# Fitting an antibody to a DUF721 protein

A leucine on one of the target's helices sat right where the antibody's heavy and light chains met. The target was a DUF721 domain-containing protein from a Bacteroidota bacterium, possibly just one domain of it, and the binder was an antibody Fv.

Target sequence: MSDIKPLGKVLEDLLQMYRLKSKVNEVNLTRDWEAIVGPLIAKKTEKIVLKNGVLHITISSAPLKQELRYSKDQILSLIEERFGKGYVTGLEVH

Starting Fv: VH: EVQLQESGPSLVKPSQTLSLTCSVTGDSITFIYWSWIRKFPGNKLEYMGYISKSGFKSYHPSLKSRISITRDTSKNQYYLQLNSVTTEDTATYYCARFDSDYWGQGTSVTVSS VL: DIVLTQSPATLSVTPGDSVSLSCRASQSVDDDLHWYQQKSHESPRLLIKYASERASGIPSRFSGSGSGTDFTLSINSVETEDFGMYFCQQTDSLAYTFGGGTKLEIK

In silico complex, binder last:
Amino acid sequence: MSDIKPLGKVLEDLLQMYRLKSKVNEVNLTRDWEAIVGPLIAKKTEKIVLKNGVLHITISSAPLKQELRYSKDQILSLIEERFGKGYVTGLEVH
Amino acid sequence: EVQLQESGPSLVKPSQTLSLTCSVTGDSITFIYWSWIRKFPGNKLEYMGYISKSGFKSYHPSLKSRISITRDTSKNQYYLQLNSVTTEDTATYYCARFDSDYWGQGTSVTVSS
Amino acid sequence: DIVLTQSPATLSVTPGDSVSLSCRASQSVDDDLHWYQQKSHESPRLLIKYASERASGIPSRFSGSGSGTDFTLSINSVETEDFGMYFCQQTDSLAYTFGGGTKLEIK
């Protein structure tokens, strides 16, 4: 019998692999978030989710939300320097 | 043990740039968060900003247009640059670890003609 | 900016007295309030972080309490080494601000 997988099974395996990689990346970003933004912003960070390549940050402080939004490019650059290109593609602050 | 020492000019003329150095011993500046804080005459303290372990910079909003905090990891130093100073920038300047559990001794800076 | 109002401005006490220093915020800062001591000719020293957590090496006679807008630093049985300035600082919102200070002095 051929070892060739049906196309639907190959797509399923790829999607599962991307989902596992995304979860690992989310765990690493969560672990290192304080080192990236500092302890004061990290303390006000309620939730970190990586979804479809976009990092979603929930912040309990309105002025710090604004600080993060203005610092989006700085944060994305630091993530790229620490973890490599393509680790995240965007940042959204909620 | 961690030690911080500020250095720089004690007198700066208005409109010039104030440049201060914080020399750190006992730890690497890339593993610690570092802040600049100043104390005005009359005992008013102001948090000026910090640089994170990764190099993220966060500044007091009223200083954003004229402040820069940078570092040189090879010298284990971090720096404050404050442009376009006025007499209102006369203060004692401290470098401190981000959570403020270690402070330098402070350096007094007067802005005067 | 969040204004931190410290009271009293000066507190005169005899060693052995127990005292409370007040810090009131103009809006809620949750538990993101810290206390510092600064003695004459010294740099500030962190005493209490996050309203109630004693910093490393700080004697147990220092304690902090409160949340939101009303915070208290308590010194149980003041010692001669405790005289000096006390400042609160909030780190809930940028700009991070300090109170005006309370001077603890010998009566």
């Amino acid at each position: 019998m051929s070892d060739i997988k049906p196309l639907g099974k190959v797509l399923e395996d790829l999607l599962q692999m991307y989902r596992l990689k995304s979860k690992v990346n989310e765990v690493n970003l969560t672990r290192d978030w304080e080192a990236i933004v500092g302890p004061l912003i990290a303390k006000k960070t309620e939730k970190i989710v990586l979804k479809n390549g976009v990092l979603h940050i929930t912040i309990s402080s309105a002025p710090l939300k604004q600080e993060l939004r203005y610092s989006k490019d700085q944060i994305l650059s630091l993530i790229e320097e620490r973890f490599g290109k393509g680790y995240v593609t965007g940042l959204e602050v909620h | 043990e961690v030690q911080l020492q500020e250095s720089g000019p004690s007198l700066v003329k208005p409109s010039q740039t104030l440049s201060l150095t914080c020399s750190v011993t006992g730890d690497s500046i890339t593993f610690i968060y570092w802040s600049w804080i100043r104390k005005f005459p009359g005992n008013k303290l102001e948090y000026m900003g910090y640089i994170s372990k990764s190099g993220f910079k966060s500044y007091h909003p009223s200083l954003k247009s004229r402040i820069s905090i940078t570092r040189d990891t090879s010298k284990n130093q971090y720096y404050l640059q404050l442009n376009s100073v006025t007499t209102e920038d006369t203060a004692t300047y401290y470098c401190a670890r981000f959570d403020s559990d270690y402070w330098g001794q402070g350096t007094s800076v007067t802005v005067s003609s | 900016d969040i204004v931190l109002t410290q009271s009293p401005a000066t507190l005169s006490v005899t060693p052995g007295d127990s005292v409370s220093l007040s810090c009131r915020a103009s809006q809620s800062v949750d538990d993101d309030l810290h206390w510092y001591q600064q003695k004459s000719h010294e740099s500030p020293r962190l005493l209490i972080k996050y309203a109630s957590e004693r910093a490393s090496g700080i004697p147990s006679r220092f304690s902090g309490s409160g949340s939101g807008t009303d915070f208290t630093l308590s010194i149980n049985s003041v010692e001669t080494e405790d005289f000096g300035m006390y400042f609160c600082q909030q780190t809930d919102s940028l700009a991070y601000t300090f109170g005006g200070g309370t001077k603890l002095e010998i009566k």

Structures and changes in binding were all judged by computer prediction, with nothing measured at the bench.

Below, H: and L: mark the antibody's heavy and light chains, and residues without a prefix, such as that leucine, Leu40, belong to the target. Numbering runs sequentially along each chain rather than following an antibody scheme. Each step was made on the running best and compared with it.

## Step 1: H:F98Y

H:Phe98, in CDR-H3, packed against Pro39 and Leu40. Making it tyrosine sent predicted affinity far lower, and the complex could no longer be modelled with confidence. The only addition was a hydroxyl, which probably found neither room nor a hydrogen-bond partner against these nonpolar residues.

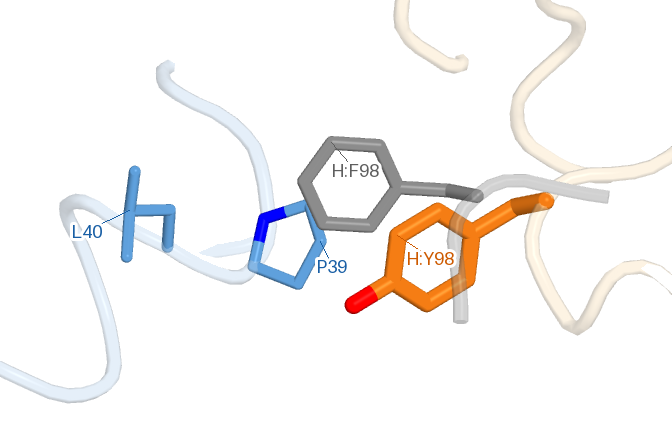
H:F98Y beside Pro39 and Leu40, with the old side chain in gray, the new one in orange and target residues in blue. Dashes in these pictures mark polar contacts in a single prediction; the text counts only contacts that most of the models share.

## Step 2: L:D92P

In CDR-L3, L:Asp92 formed a salt bridge with Lys44 and a backbone hydrogen bond to Ser61. With proline there, predicted affinity was lower. No reliable pose emerged, but proline restricts the backbone and lacks an amide hydrogen, so it may have distorted the loop.

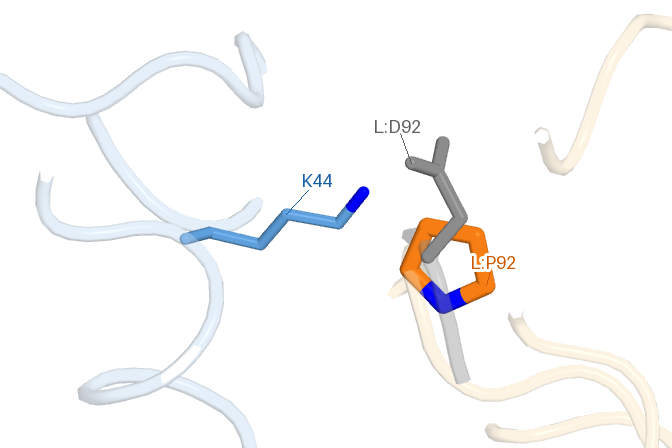
L:D92P shown with Lys44.

## Step 3: L:Y96I

Isoleucine replaced L:Tyr96, whose ring rested on Leu40. Predicted affinity came out lower. The isoleucine still touched Leu40, and L:Leu94 gained contacts with Leu40, Ile41 and Leu64. However, H:Tyr33 lost its packing on Glu34, and H:Lys64 its salt bridge with Glu67. The smaller side chain may have let the whole interface shift.

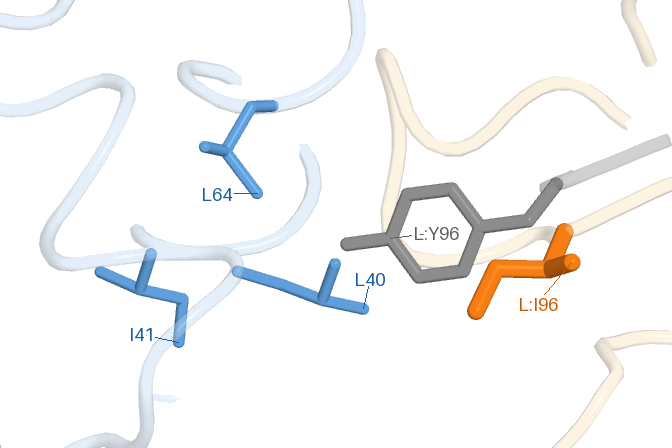
L:Y96I near Leu40, Ile41 and Leu64.

## Step 4: L:Y96S

The same tyrosine on Leu40 next became serine. The result was lower predicted affinity and no dependable pose. Together with the isoleucine, this suggested that the position needed the broad surface of a ring.

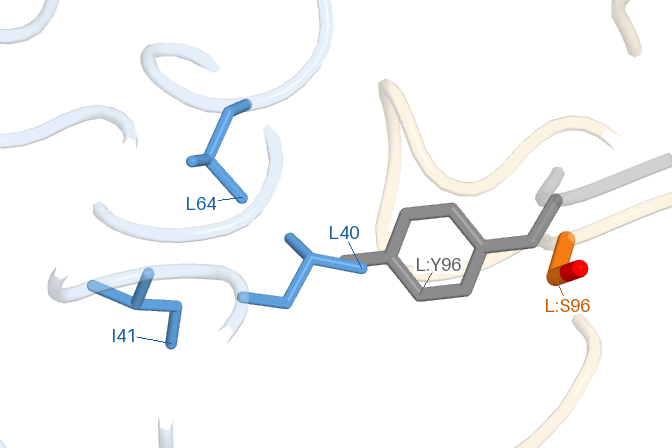
L:Y96S with Leu40, Ile41 and Leu64.

## Step 5: H:S54A

H:Ser54, in CDR-H2, hydrogen-bonded to the backbone of Ala35 through both its own backbone and its hydroxyl. Alanine gave higher predicted affinity, and this design became the running best. The backbone bond survived, and the methyl group packed on Ile36. A small nonpolar contact was apparently worth more here than a hydroxyl, which must shed water to bind.

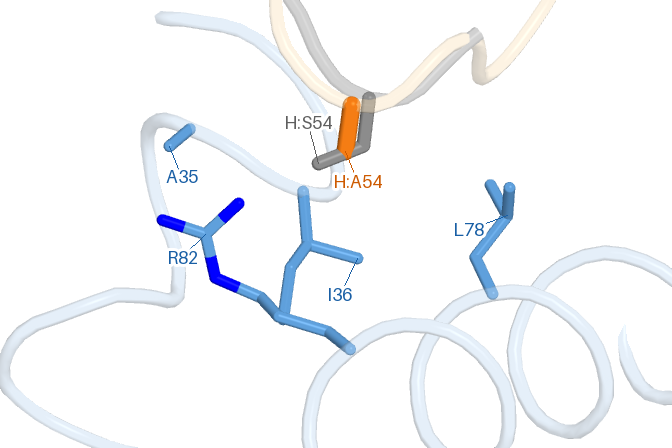
H:S54A among Ala35, Ile36, Leu78 and Arg82.

## Step 6: L:D31S

This substitution put serine in place of L:Asp31, a CDR-L1 residue salt-bridged to Lys43. Predicted affinity was far lower. Serine made no steady contact with the target, while L:Thr91 came off Leu40 and L:Asp92 lost its bond to Ser61. Serine was probably too short to hold Lys43.

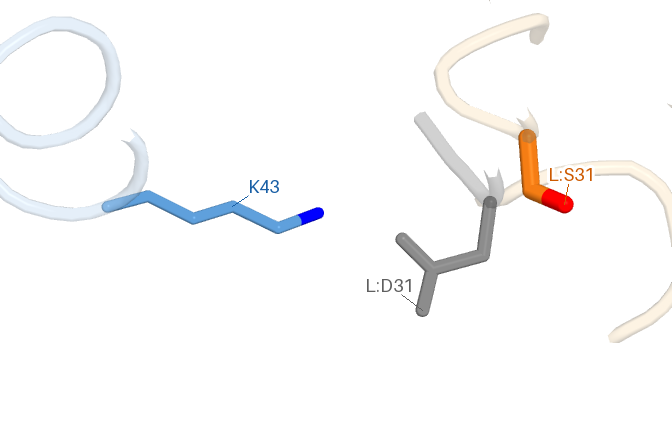
L:D31S opposite Lys43.

## Step 7: H:F56W + L:D32E + L:D92S + L:S93A

H:Phe56 lay against Val37, Ile41, Ser71, Gln74, Ile75 and Leu78. L:Asp32 paired with Lys43 and Lys44, L:Asp92 engaged Lys44 and Ser61, and L:Ser93 touched Pro63. Changing all four left predicted affinity far lower, with the pose uncertain. Tryptophan may have overfilled the phenylalanine's pocket, but no single substitution could be blamed.

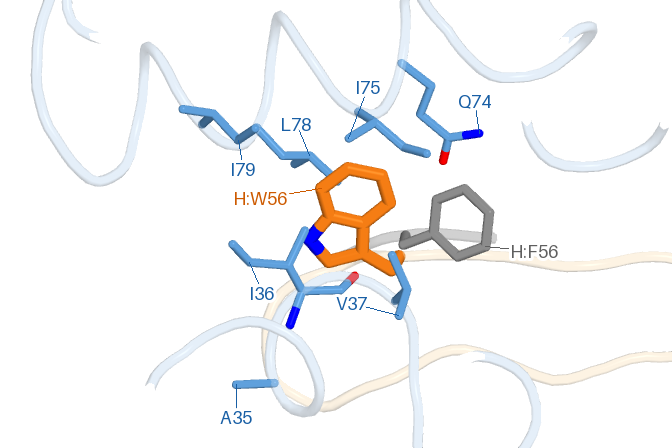
H:F56W laid onto the earlier design's pose, with nearby residues including Val37, Gln74, Ile75 and Leu78.

## Step 8: H:Y33D

H:Tyr33, in CDR-H1, hydrogen-bonded to the backbone of Glu34 and packed along Glu34, Ala35, Gly38 and Pro39. With aspartate in its place, predicted affinity was higher, and the substitution was carried forward. Only the packing on Pro39 remained, so the contacts did not explain the gain. One possibility is that a smaller residue let its neighbors settle better.

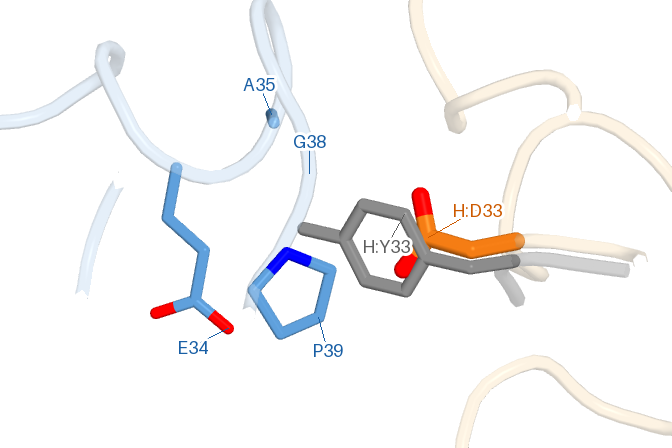
H:Y33D alongside Glu34, Ala35, Gly38 and Pro39.

## Step 9: H:S52A

The hydroxyl of H:Ser52 bonded to the backbone of Ala35 and Ile36. Removing it lowered predicted affinity. Alanine merely grazed the stretch from Ala35 to Gly38. Unlike at H:54, the lost hydrogen bonding seemed to buy no useful packing in return.

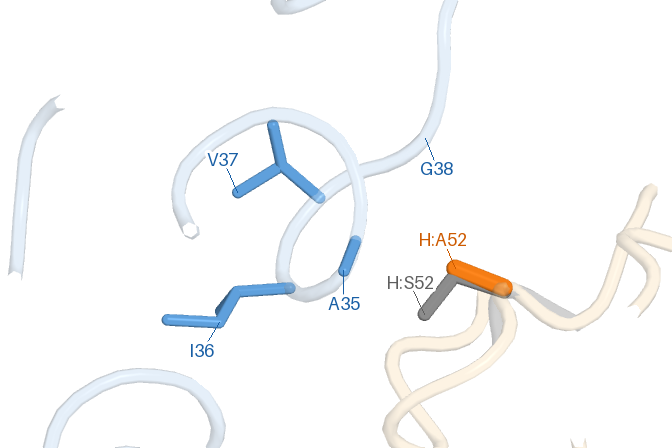
H:S52A facing Ala35, Ile36, Val37 and Gly38.

## Step 10: L:D92S

L:Asp92, which packed and paired with Lys44 and bonded to Ser61, was now changed to serine alone. Predicted affinity was essentially unchanged, and the running best kept its aspartate. Serine gave up the salt bridge but preserved the backbone bond to Ser61. The charge thus looked dispensable, perhaps because L:Asp30 and L:Asp32 also served Lys44, and proline's cost in step 2 more likely came from the backbone.

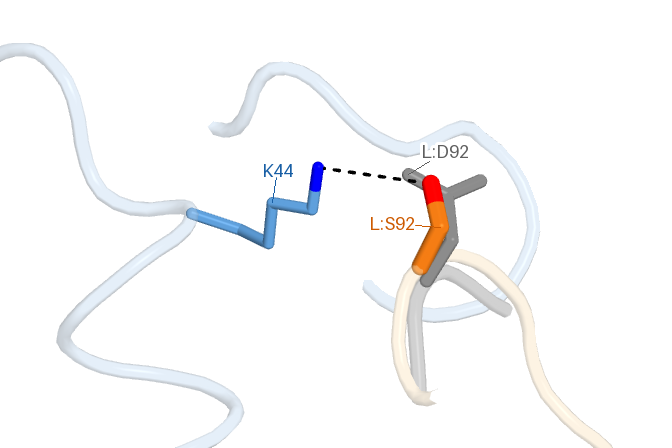
L:D92S next to Lys44.

## Step 11: H:Y50L

H:Tyr50 packed on Val37 and hydrogen-bonded to its backbone. Far lower predicted affinity followed its replacement by leucine, and the model found no convincing pose. Leucine offers neither a hydroxyl nor a ring's reach, and either loss could have mattered.

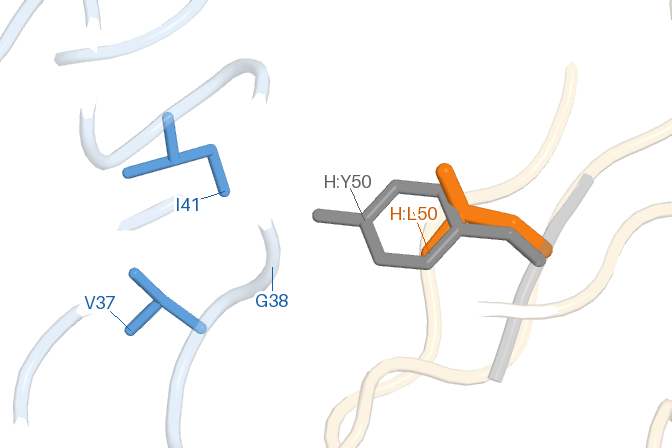
H:Y50L laid onto the earlier design's pose, with Val37, Gly38 and Ile41.

## Step 12: H:A54K

Lysine was tried at H:Ala54, which bonded backbone to backbone with Ala35 and packed on Ile36. This made predicted affinity lower. Both contacts persisted and packing on Ala35 was added, but the new positive charge lay close to Arg82. Repulsion probably outweighed the extra contact.

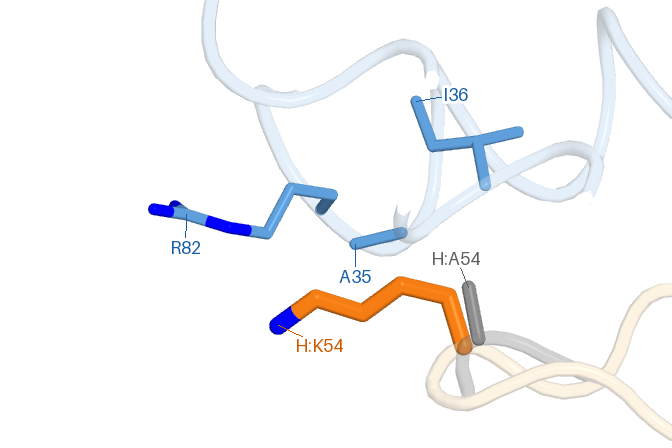
H:A54K near Ala35, Ile36 and Arg82.

## Step 13: H:F56M + H:Y59H + L:D32L + L:Y50F

H:Phe56 occupied its pocket between Val37 and Ile75, and H:Tyr59 just brushed Glu67. L:Asp32 paired with both Lys43 and Lys44, while L:Tyr50 packed on Lys43. The combination had far lower predicted affinity and no trustworthy pose. Losing the ring at H:56 or the acid at L:32 was a plausible cause. Both positions had also changed in step 7, but neither was tested alone.

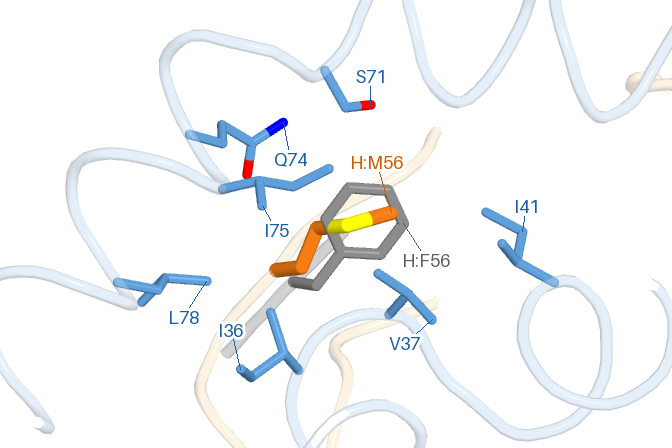
H:F56M surrounded by residues including Val37, Ile41, Ile75 and Leu78.

## Step 14: L:D31N

L:Asp31, the salt-bridge partner of Lys43, became asparagine. Predicted affinity stayed about level, so the running best stood. Asparagine hydrogen-bonded to Lys43, although the bond from L:Asp92 to Ser61 disappeared. Set against serine in step 6, this implied that reaching the lysine with a polar group mattered more than carrying a charge.

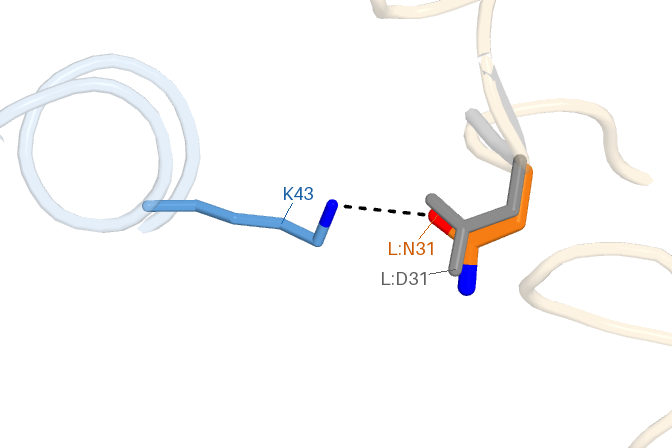
L:D31N shown with Lys43.

## Step 15: H:S58Y

H:Ser58 made a hydrogen bond to Glu67. When tyrosine took over, predicted affinity was lower. The ring packed on Glu67 instead, and L:Leu94 gained Leu40 and Leu64. Meanwhile H:Phe98 and L:Thr91 lost Leu40, and L:Tyr50 lost Lys43. The added bulk seemed to nudge the antibody off its central contacts.

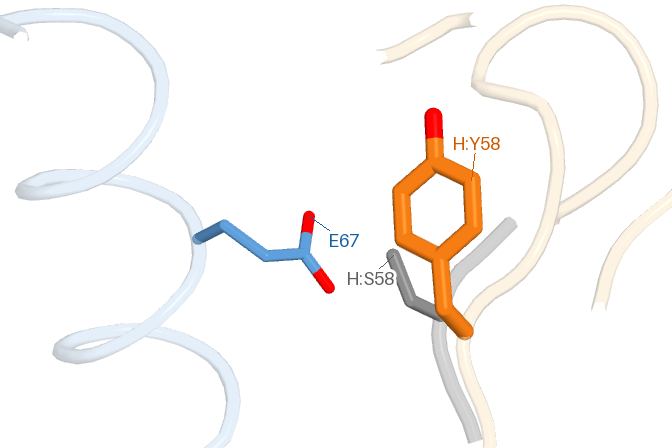
H:S58Y beside Glu67.

## Step 16: H:S52N

Asparagine replaced H:Ser52, the serine bonded to the backbone of Ala35 and Ile36. Predicted affinity ended up far lower, and the binding mode was unresolved. Asparagine can hydrogen-bond but was probably too large for the gap. With alanine also worse, the spot appeared to need something both small and polar.

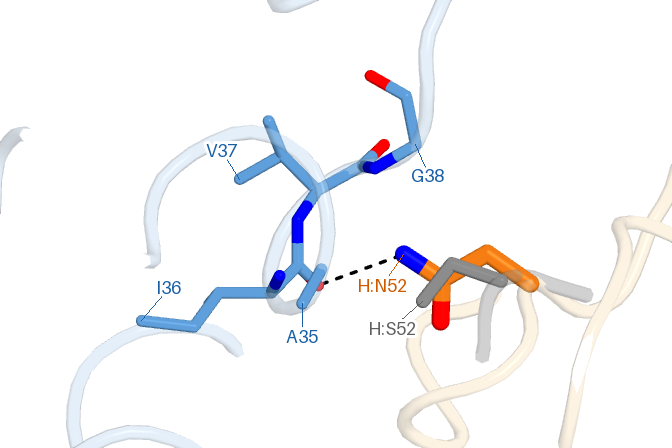
H:S52N against Ala35, Ile36, Val37 and Gly38.

## Step 17: H:K53R + H:K57Q + L:Y50D + L:Y96L

H:Lys53 packed on Ala35, and the backbone of H:Lys57 bonded to Gln74. L:Tyr50 lay on Lys43 and L:Tyr96 on Leu40. Together, the substitutions yielded lower predicted affinity.

H:Arg53 added a salt bridge to Glu34, H:Gln57 kept the backbone bond, L:Leu96 still touched Leu40, and L:Leu94 reached Leu64. But L:Asp50 hardly met Lys43, H:Phe98 left Leu40, and L:Asp30 and L:Asp31 lost their salt bridges. Removing the ring at L:96 had been costly before and may have contributed, though its share could not be separated.

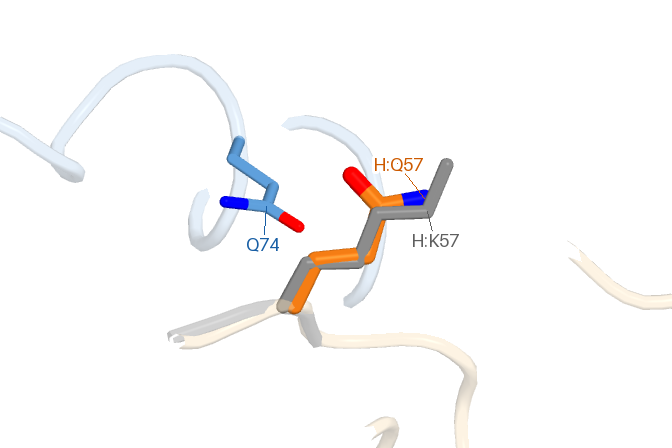
H:K57Q next to Gln74.

## Step 18: H:I32G + H:K57T + L:D92S + L:S93T

H:Ile32 had no steady target contact, and H:Lys57 bonded to Gln74 through its backbone. L:Asp92 engaged Lys44 and Ser61, while L:Ser93 only skimmed Ser61 and Pro63. With these four substitutions predicted affinity was higher, making this the running best.

H:Thr57 added a side-chain hydrogen bond to Gln74. L:Ser92 hydrogen-bonded to Lys44, L:Thr93 took over bonding to Ser61, and L:Leu94 packed on Leu64. H:Gly32 still made no steady contact. The threonines' new bonds were a plausible source of the gain. L:D92S alone had been neutral, and none of the others was isolated.

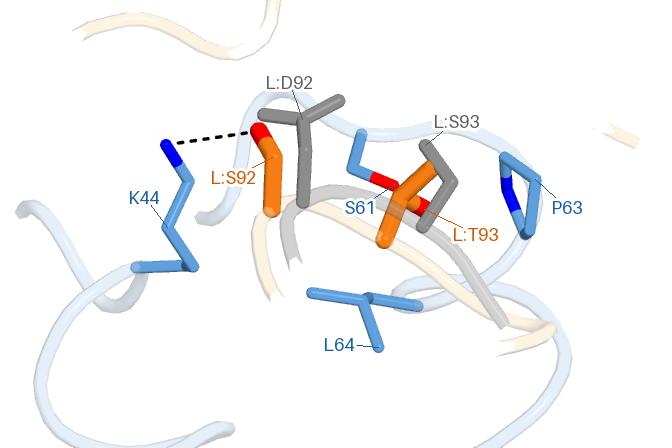
L:D92S + L:S93T with Lys44, Ser61, Pro63 and Leu64.

## The final design

The design from step 18 was the best overall, carrying H:I32G + H:Y33D + H:S54A + H:K57T + L:D92S + L:S93T. Its interface was modelled with confidence, and its predicted affinity was far higher than at the start.

Final Fv: VH: EVQLQESGPSLVKPSQTLSLTCSVTGDSITFGDWSWIRKFPGNKLEYMGYISKAGFTSYHPSLKSRISITRDTSKNQYYLQLNSVTTEDTATYYCARFDSDYWGQGTSVTVSS VL: DIVLTQSPATLSVTPGDSVSLSCRASQSVDDDLHWYQQKSHESPRLLIKYASERASGIPSRFSGSGSGTDFTLSINSVETEDFGMYFCQQTSTLAYTFGGGTKLEIK

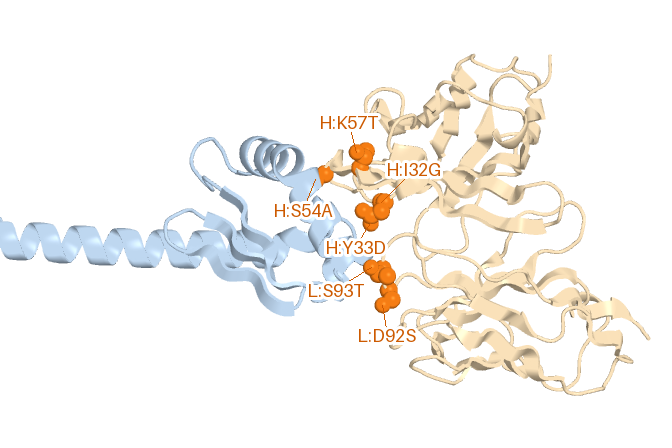
The whole final complex, with the target in pale blue, the binder in pale orange and side chains that differ from the start as orange spheres.

## What this target wants

The predictions favored aromatic rings over the target's nonpolar center: phenylalanine at H:98 on Pro39 and Leu40, tyrosine at L:96 on Leu40, and tyrosine at H:50 on Val37. Phenylalanine at H:56 filled the pocket by Ile41, Ile75 and Leu78, though it was only ever changed alongside other residues.

Along the backbone of Ala35 and Ile36, they favored small side chains, with serine at H:52 and alanine at H:54. Nearby, aspartate did better than tyrosine at H:33. Short hydroxyl-bearing residues suited Glu67, Gln74 and Ser61, from H:58, H:57 and L:93 respectively, although the last two were supported only as part of a group.

Lys43 and Lys44 were met by the aspartates of CDR-L1. A neutral polar residue could do as well as an acid at L:92, and at L:31 if it reached the lysine.

The predictions argued against a hydroxyl on the H:98 ring, loss of the rings at H:50 or L:96, extra bulk at H:52 or H:58, proline at L:92, and a positive charge near Arg82.